Biochemist: The target is a 4-oxalocrotonate tautomerase-like domain-containing protein.

Target sequence: MPCVEIKIIEGELSKEETRKLITDVTDVFVSYLGENMRSCIWVIVQEIKDGNFGAGGQVCELKDIRAIQAGTTEKAE

Starting minibinder: SNKMRDKALLVVLAIRSGGKSYNYVNAIVVTEEGTSTYRFLVEVDKDGNGTEVPESKWSKILKSARRGSRVSSKAILLVLKEISKLV

Structure prediction before any mutation:
Amino acid sequence: MPCVEIKIIEGELSKEETRKLITDVTDVFVSYLGENMRSCIWVIVQEIKDGNFGAGGQVCELKDIRAIQAGTTEKAE
Amino acid sequence: SNKMRDKALLVVLAIRSGGKSYNYVNAIVVTEEGTSTYRFLVEVDKDGNGTEVPESKWSKILKSARRGSRVSSKAILLVLKEISKLV
Repeated sequence: MPCVEIKIIEGELSKEETRKLITDVTDVFVSYLGENMRSCIWVIVQEIKDGNFGAGGQVCELKDIRAIQAGTTEKAE
Repeated sequence: SNKMRDKALLVVLAIRSGGKSYNYVNAIVVTEEGTSTYRFLVEVDKDGNGTEVPESKWSKILKSARRGSRVSSKAILLVLKEISKLV
């Protein structure tokens, strides 16, 4: 069963934007998998509070962009 | 359904840099082939339209990045479409 989780770090989507995102993401998967799979596709949109996301054991509070950049430049090989 | 355990986890950060808005997206994708990680930086205009930023420009943008508030459903969709080409 395809499942897409979209975690938004301290950003907001309106109720209408969230609904459209869910339907648009579902449509992308249907275009790939076929219409008969539509009911089997789950899309979960969740807002993550500031302080509830960490990278490399460091809590990323968005004001500390250095942690985000470090993960990008080092590559997870 | 199919044998693949198709799973995508997208972590979306809204940032601003140089007076522009971006969504920085980290994606973890699990298929029958294994787990892959992808990263995207998408510039978001005032209408929510997204344009993928070439990786050569990321370092400068991210070094000056600060907290943003604009998350774009169109940018997230762009990322998922790009990921679908890679798996």

Structural biologist: All the structures and binding effects we discuss are predicted rather than measured.

Biochemist: Should the binder replacements Trp58 to His and Lys63 to His go into affinity maturation? Trp58 has no steady target contact, and Lys63 grazes target Gln69.

Structural biologist: They are optional; predicted binding is about the same, so the starting design remains our reference. His58 also lacks a steady contact, while His63 rests against target Arg66 and makes a backbone hydrogen bond to it, without evident benefit.

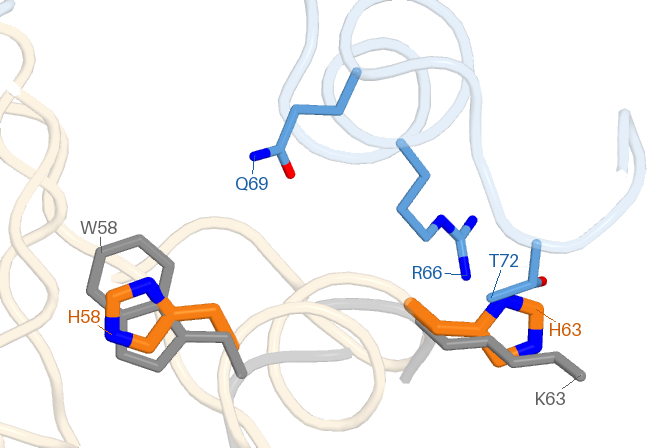
Trp58 to His and Lys63 to His, with old side chains gray, new ones orange, and target Arg66, Gln69 and Thr72 blue. In every panel, a dashed line is a polar contact in that particular model; the text follows the consensus of the predictions, so the two can differ.

Biochemist: How would you classify Tyr24 to His with Ser73 to Met? The originals touch target Ile68 and Leu21, respectively.

Structural biologist: Affinity-reducing, by prediction. The variant has no reliable placement on the target, and neither replacement can be singled out.

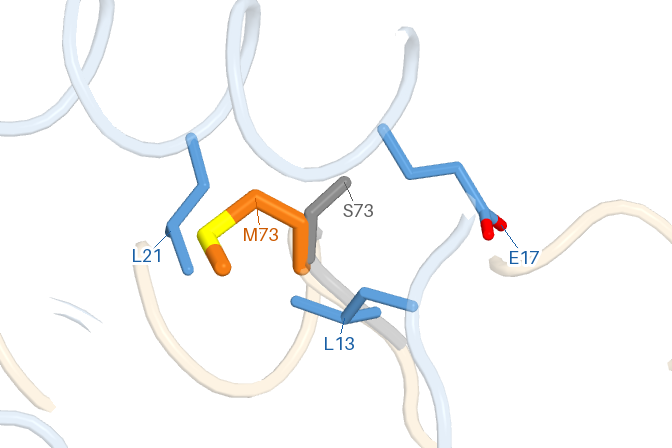
Ser73 to Met, overlaid on the reference pose near target Leu13, Glu17 and Leu21.

Biochemist: What is the net effect of Val12 to Asp with Lys81 to His? Val12 forms backbone hydrogen bonds with target Lys7 and Ile9 and touches Ile8; Lys81 meets target Val28.

Structural biologist: A predicted loss in binding, with no dependable pose. A carboxylate beside the target's nonpolar Ile8 may be costly, though His81 could contribute.

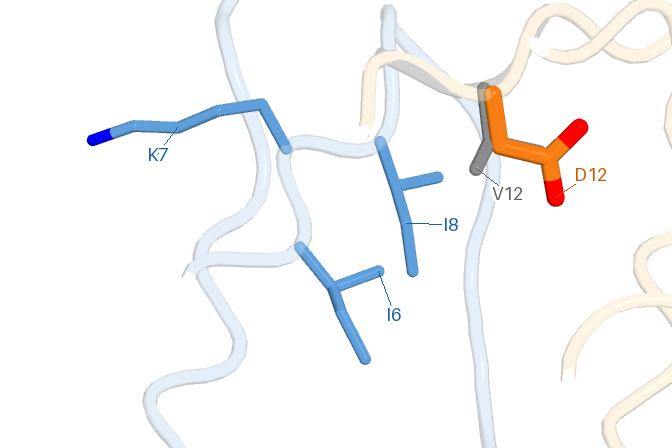
Val12 to Asp, overlaid on the reference pose beside target Ile6, Lys7 and Ile8.

Biochemist: Should Arg67 to Asn go forward? This loop arginine forms salt bridges with target Glu10 and Asp50 and leans on Leu62.

Structural biologist: No; it is predicted to undermine binding. The new contacts are uncertain, but short, neutral asparagine cannot make those salt bridges, which probably explains the loss.

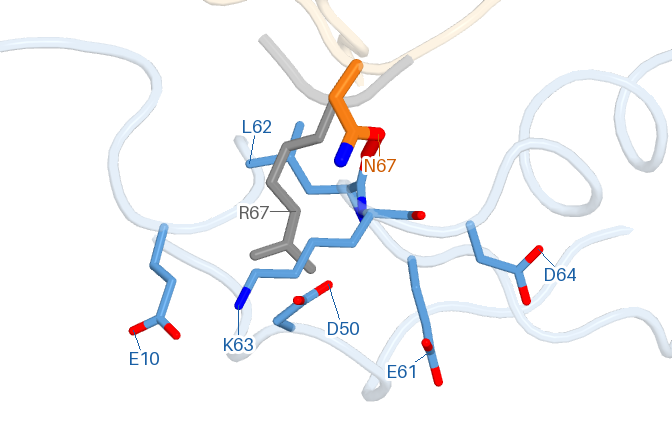
Arg67 to Asn, with target Glu10, Asp50 and Leu62.

Biochemist: How does Ala65 to Trp rate? This loop alanine sits against target Ile65.

Structural biologist: As affinity-reducing in the model. No convincing pose emerges; the indole may be too large for a spot that fits a methyl group.

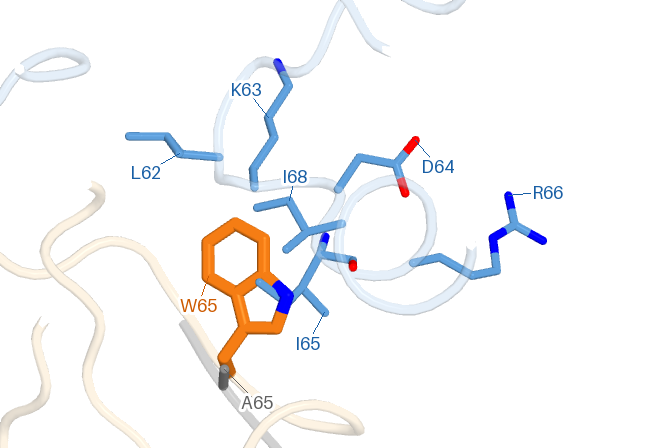
Ala65 to Trp, overlaid on the reference pose near target Leu62, Ile65 and Ile68.

Biochemist: What is the net result of Arg67 to Tyr with Val71 to Glu? Arg67 bridges to target Glu10 and Asp50, while loop residue Val71 contacts target Ile8, Gly11 and Leu13.

Structural biologist: A computed loss in binding, with the geometry unresolved. Removing the positive charge or putting an acid on a nonpolar patch could each be responsible.

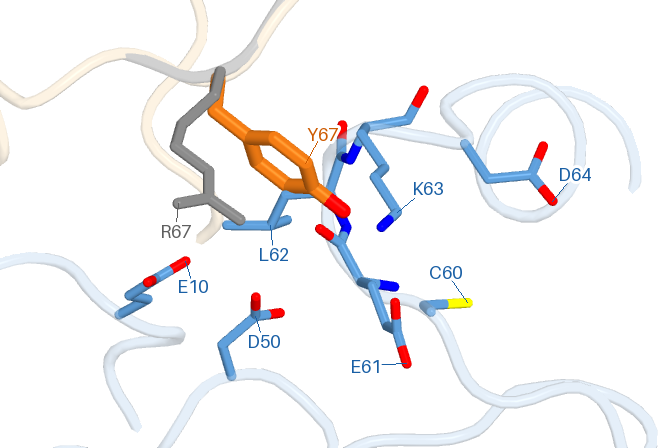
Arg67 to Tyr, overlaid on the reference pose near target Glu10, Asp50 and Leu62.

Biochemist: Should we take up Lys7 to Arg with Leu77 to Glu? Lys7, in the binder's first strand, brushes target Cys3; Leu77, in its second helix, lies against target Asp24, Val25 and Val28.

Structural biologist: No; binding is expected to weaken. The pose is uncertain, but glutamate would plausibly suit neither the valines nor the like-charged aspartate.

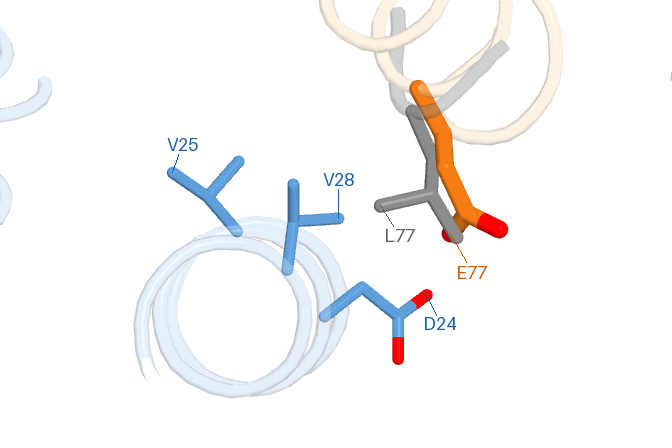
Leu77 to Glu, with target Asp24, Val25 and Val28.

Biochemist: Classify Val11 to Trp with Ile15 to Met, both in the first strand. Val11 contacts target Ile9 and Phe53, and Ile15 just reaches target Ile65.

Structural biologist: Neutral for predicted affinity, so the reference stands. Trp11 keeps both partners and adds target Lys7, while Met15 skims target Leu62. Binder Asp6 loses its backbone hydrogen bond to target Cys3, perhaps offsetting the added packing.

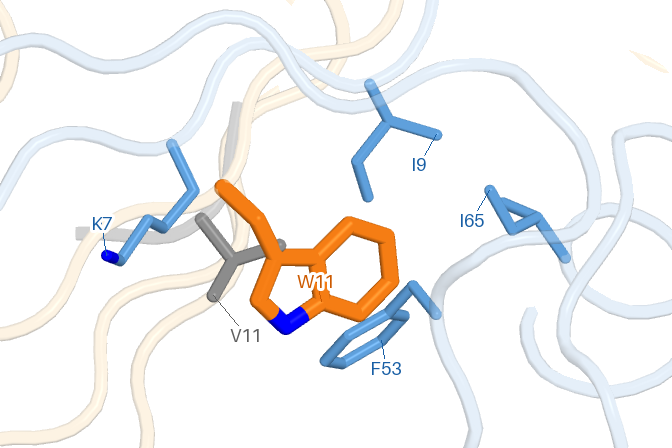
Val11 to Trp, with target Lys7, Ile9 and Phe53.

Biochemist: What is the net effect of Ile76 to Arg with Leu80 to Ile? From the second helix, Ile76 meets target Ile6 and Leu21, and Leu80 meets target Val4 and Val25.

Structural biologist: A loss in modelled binding, without a trustworthy pose. Burying arginine among nonpolar residues seems the likelier cause, though this variant doesn't isolate it.

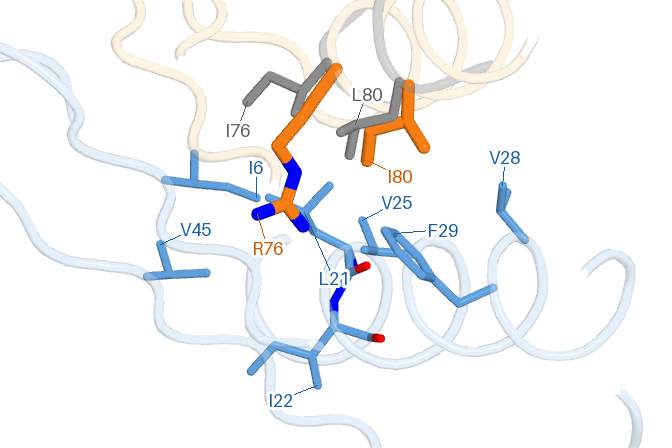
Ile76 to Arg and Leu80 to Ile, overlaid on the reference pose near target Ile6, Leu21 and Val25.

Biochemist: Should Ala8 to Leu with Leu9 to Thr go forward? Ala8 pairs through its backbone with target Cys3 and Glu5; Leu9 rests on target Glu5 and Lys7.

Structural biologist: Yes; predicted binding improves greatly, making this the reference. Leu8 keeps the pairing and reaches target Val4, while Thr9 retains both neighbours. Binder Arg67 gains a salt bridge to target Glu12, though binder Val12 loses its contacts with target Ile8 and Ile9. Leucine may fill a nonpolar gap and threonine may suit charged surroundings, but their contributions can't be separated.

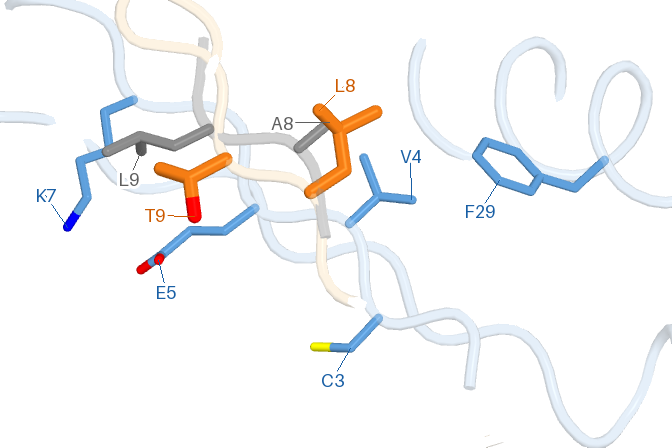
Ala8 to Leu and Leu9 to Thr, with target Cys3, Val4, Glu5 and Lys7.

Biochemist: How would you class Leu8 to Asn with Ile76 to Leu? Their side chains currently touch target Val4, and target Ile6 and Leu21, respectively.

Structural biologist: Strongly affinity-reducing in the prediction, with no reliable pose. A polar amide probably suits target Val4 poorly, although reshaping position 76 may also matter.

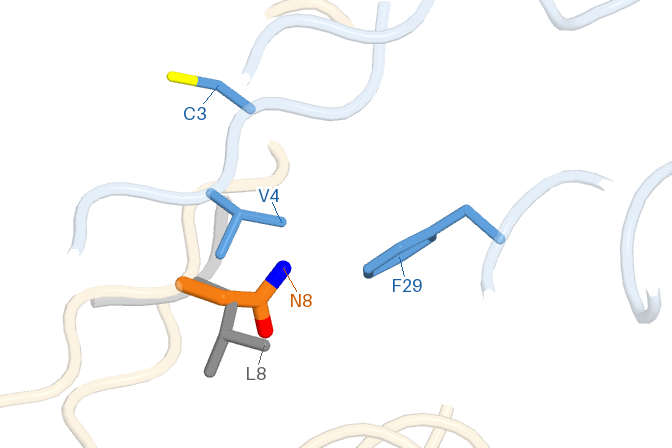
Leu8 to Asn, with target Cys3, Val4 and Phe29.

Biochemist: What do Leu13 to Ile and Ala65 to Leu do overall? Leu13 contacts target Phe53 and Ile68; Ala65 now only grazes target Ile65.

Structural biologist: They lower predicted binding. Ile13 touches target Ile9 instead, Leu65 meets target Ile68, and binder Arg70 hydrogen-bonds to the backbone of target Gly11. These contacts don't clearly explain the loss.

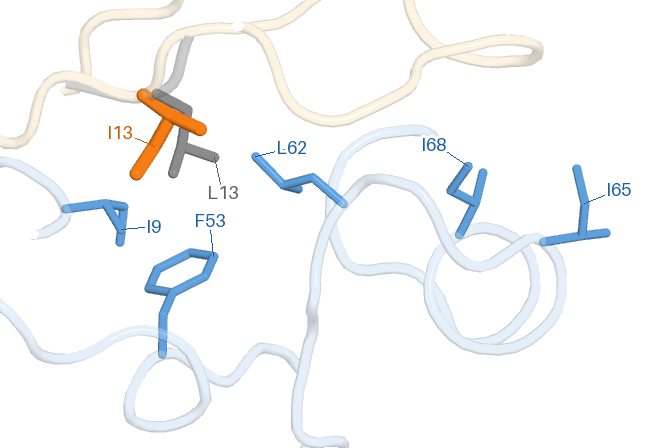
Leu13 to Ile, with target Ile9, Phe53 and Ile68.

Biochemist: Should we adopt Leu10 to Tyr with Leu77 to His? Leu10 pairs with the backbone of target Glu5 and Lys7 and touches Ile6; Leu77 contacts target Asp24 and Val25.

Structural biologist: No; computed binding falls sharply. The binder shifts: Tyr10 touches target Cys3 and hydrogen-bonds to Glu5, His77 keeps only target Asp24, and binder Leu8 loses its backbone pairing. The larger ring may push the strand out of register.

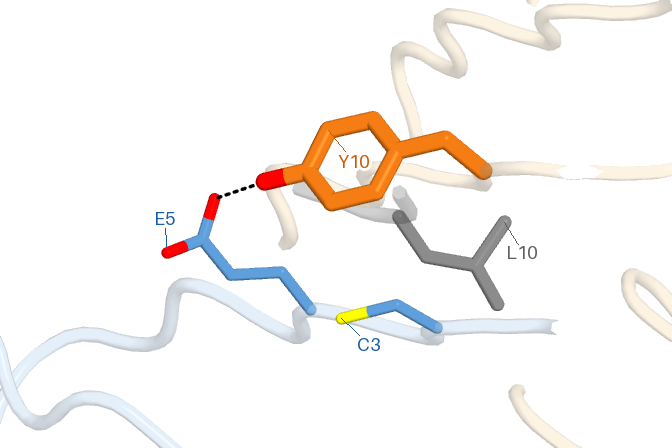
Leu10 to Tyr near target Cys3 and Glu5, with the reference binder overlaid on the new pose.

Biochemist: Classify Ser73 to Arg. This second-helix serine touches target Leu21.

Structural biologist: Affinity-enhancing, by prediction, and it becomes the reference. Arg73 keeps that contact and forms salt bridges with target Glu17 and Asp24, which probably outweigh the nearby positive charge of target Lys20.

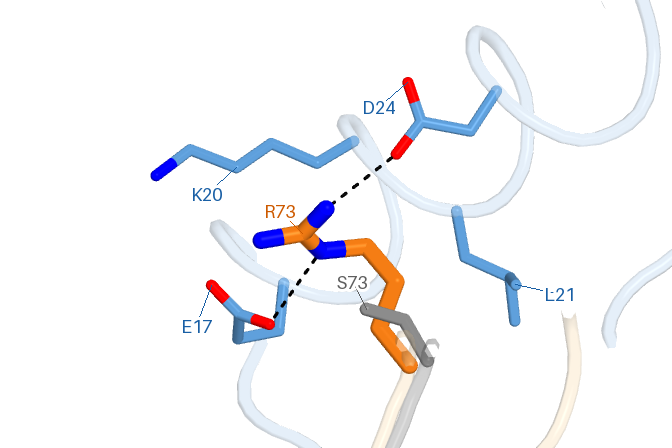
Ser73 to Arg, with target Glu17, Lys20, Leu21 and Asp24.

Biochemist: What is the net effect of Leu80 to Ile with Ser84 to Ile? Leu80 contacts target Val25; Ser84 touches and hydrogen-bonds to target Tyr32.

Structural biologist: A predicted gain in binding, so both join the reference. Each isoleucine keeps its neighbour and reaches target Phe29, suggesting that nonpolar packing more than repays the lost hydrogen bond. This also points to Arg76 as the problem in the earlier Ile80 variant.

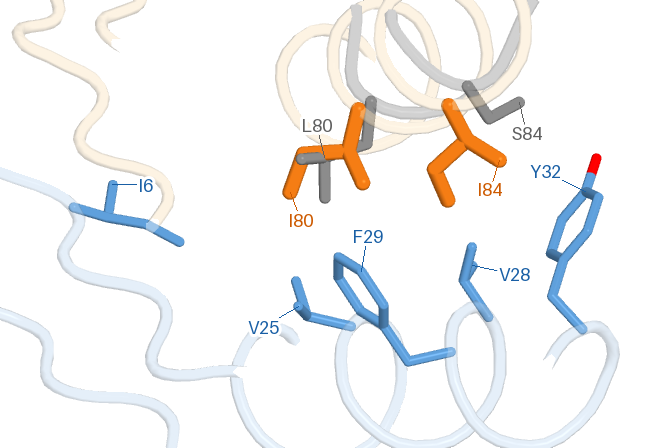
Leu80 to Ile and Ser84 to Ile, with target Val25, Phe29 and Tyr32.

Biochemist: Should Arg5 to Ile go forward? This loop arginine lightly brushes target Met1 and Pro2.

Structural biologist: Yes; it is expected to boost binding and gives the new reference. Ile5 settles against target Phe29, which binder Ile80 no longer touches, and binder Thr9 gains a hydrogen bond to target Glu5. Covering the aromatic ring with a nonpolar side chain plausibly helps.

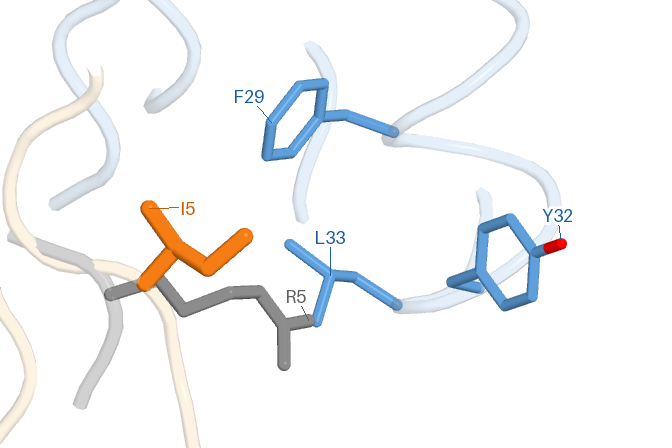
Arg5 to Ile, with target Phe29, Tyr32 and Leu33.

Biochemist: How would you classify Val11 to Ala? Val11 now contacts target Lys7 and Phe53.

Structural biologist: Neutral for modelled affinity, so valine stays. Ala11 touches only target Phe53, and binder Thr9 loses its hydrogen bond to target Glu5. Together with the tryptophan variant, this suggests that size matters little here.

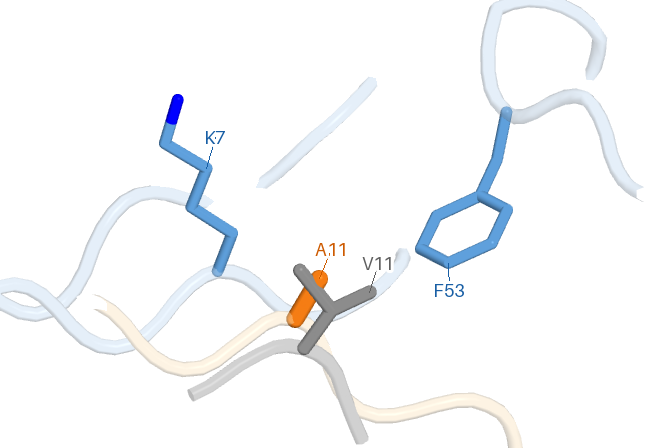
Val11 to Ala, with target Lys7 and Phe53.

Biochemist: Which design ranks best overall?

Structural biologist: The one carrying Ile5, Leu8, Thr9, Arg73, Ile80 and Ile84. Its interface is confidently modelled, and its predicted binding is far better than the starting design's.

Final sequence: SNKMIDKLTLVVLAIRSGGKSYNYVNAIVVTEEGTSTYRFLVEVDKDGNGTEVPESKWSKILKSARRGSRVSRKAILLVIKEIIKLV

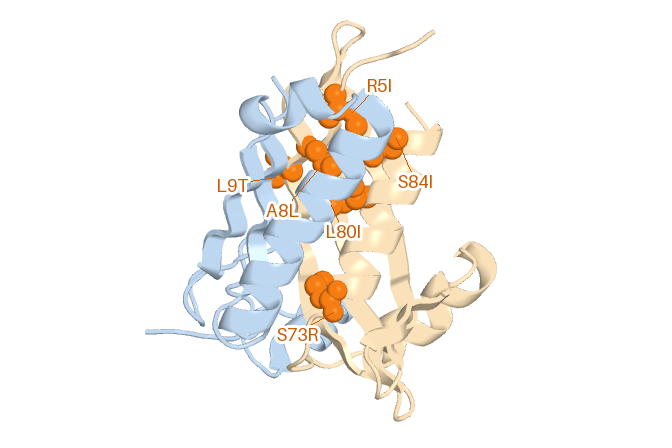
The final complex, with the target pale blue, the binder pale orange and side chains that differ from the start as orange spheres.

Biochemist: What does this target want from a binder?

Structural biologist: The predictions favor a strand whose positions 6, 8, 10 and 12 pair with the backbone of target Cys3, Glu5 and Lys7. Around it they favor aliphatic side chains: binder Ile5, Leu8 and Leu10 cover target Phe29, Val4 and Ile6, while helix positions 76, 77, 80 and 84 cover target Leu21, Val25 and Tyr32. Arginine suits positions 67 and 73, the former reaching target Glu12 and Asp50, the latter Glu17 and Asp24. Position 11 appears tolerant.

They disfavor losing binder Arg67 or putting tryptophan at 65. Charges at 12, 71, 76 or 77, a polar residue at 8 and a large ring at 10 also look best avoided, though that evidence comes only from paired replacements.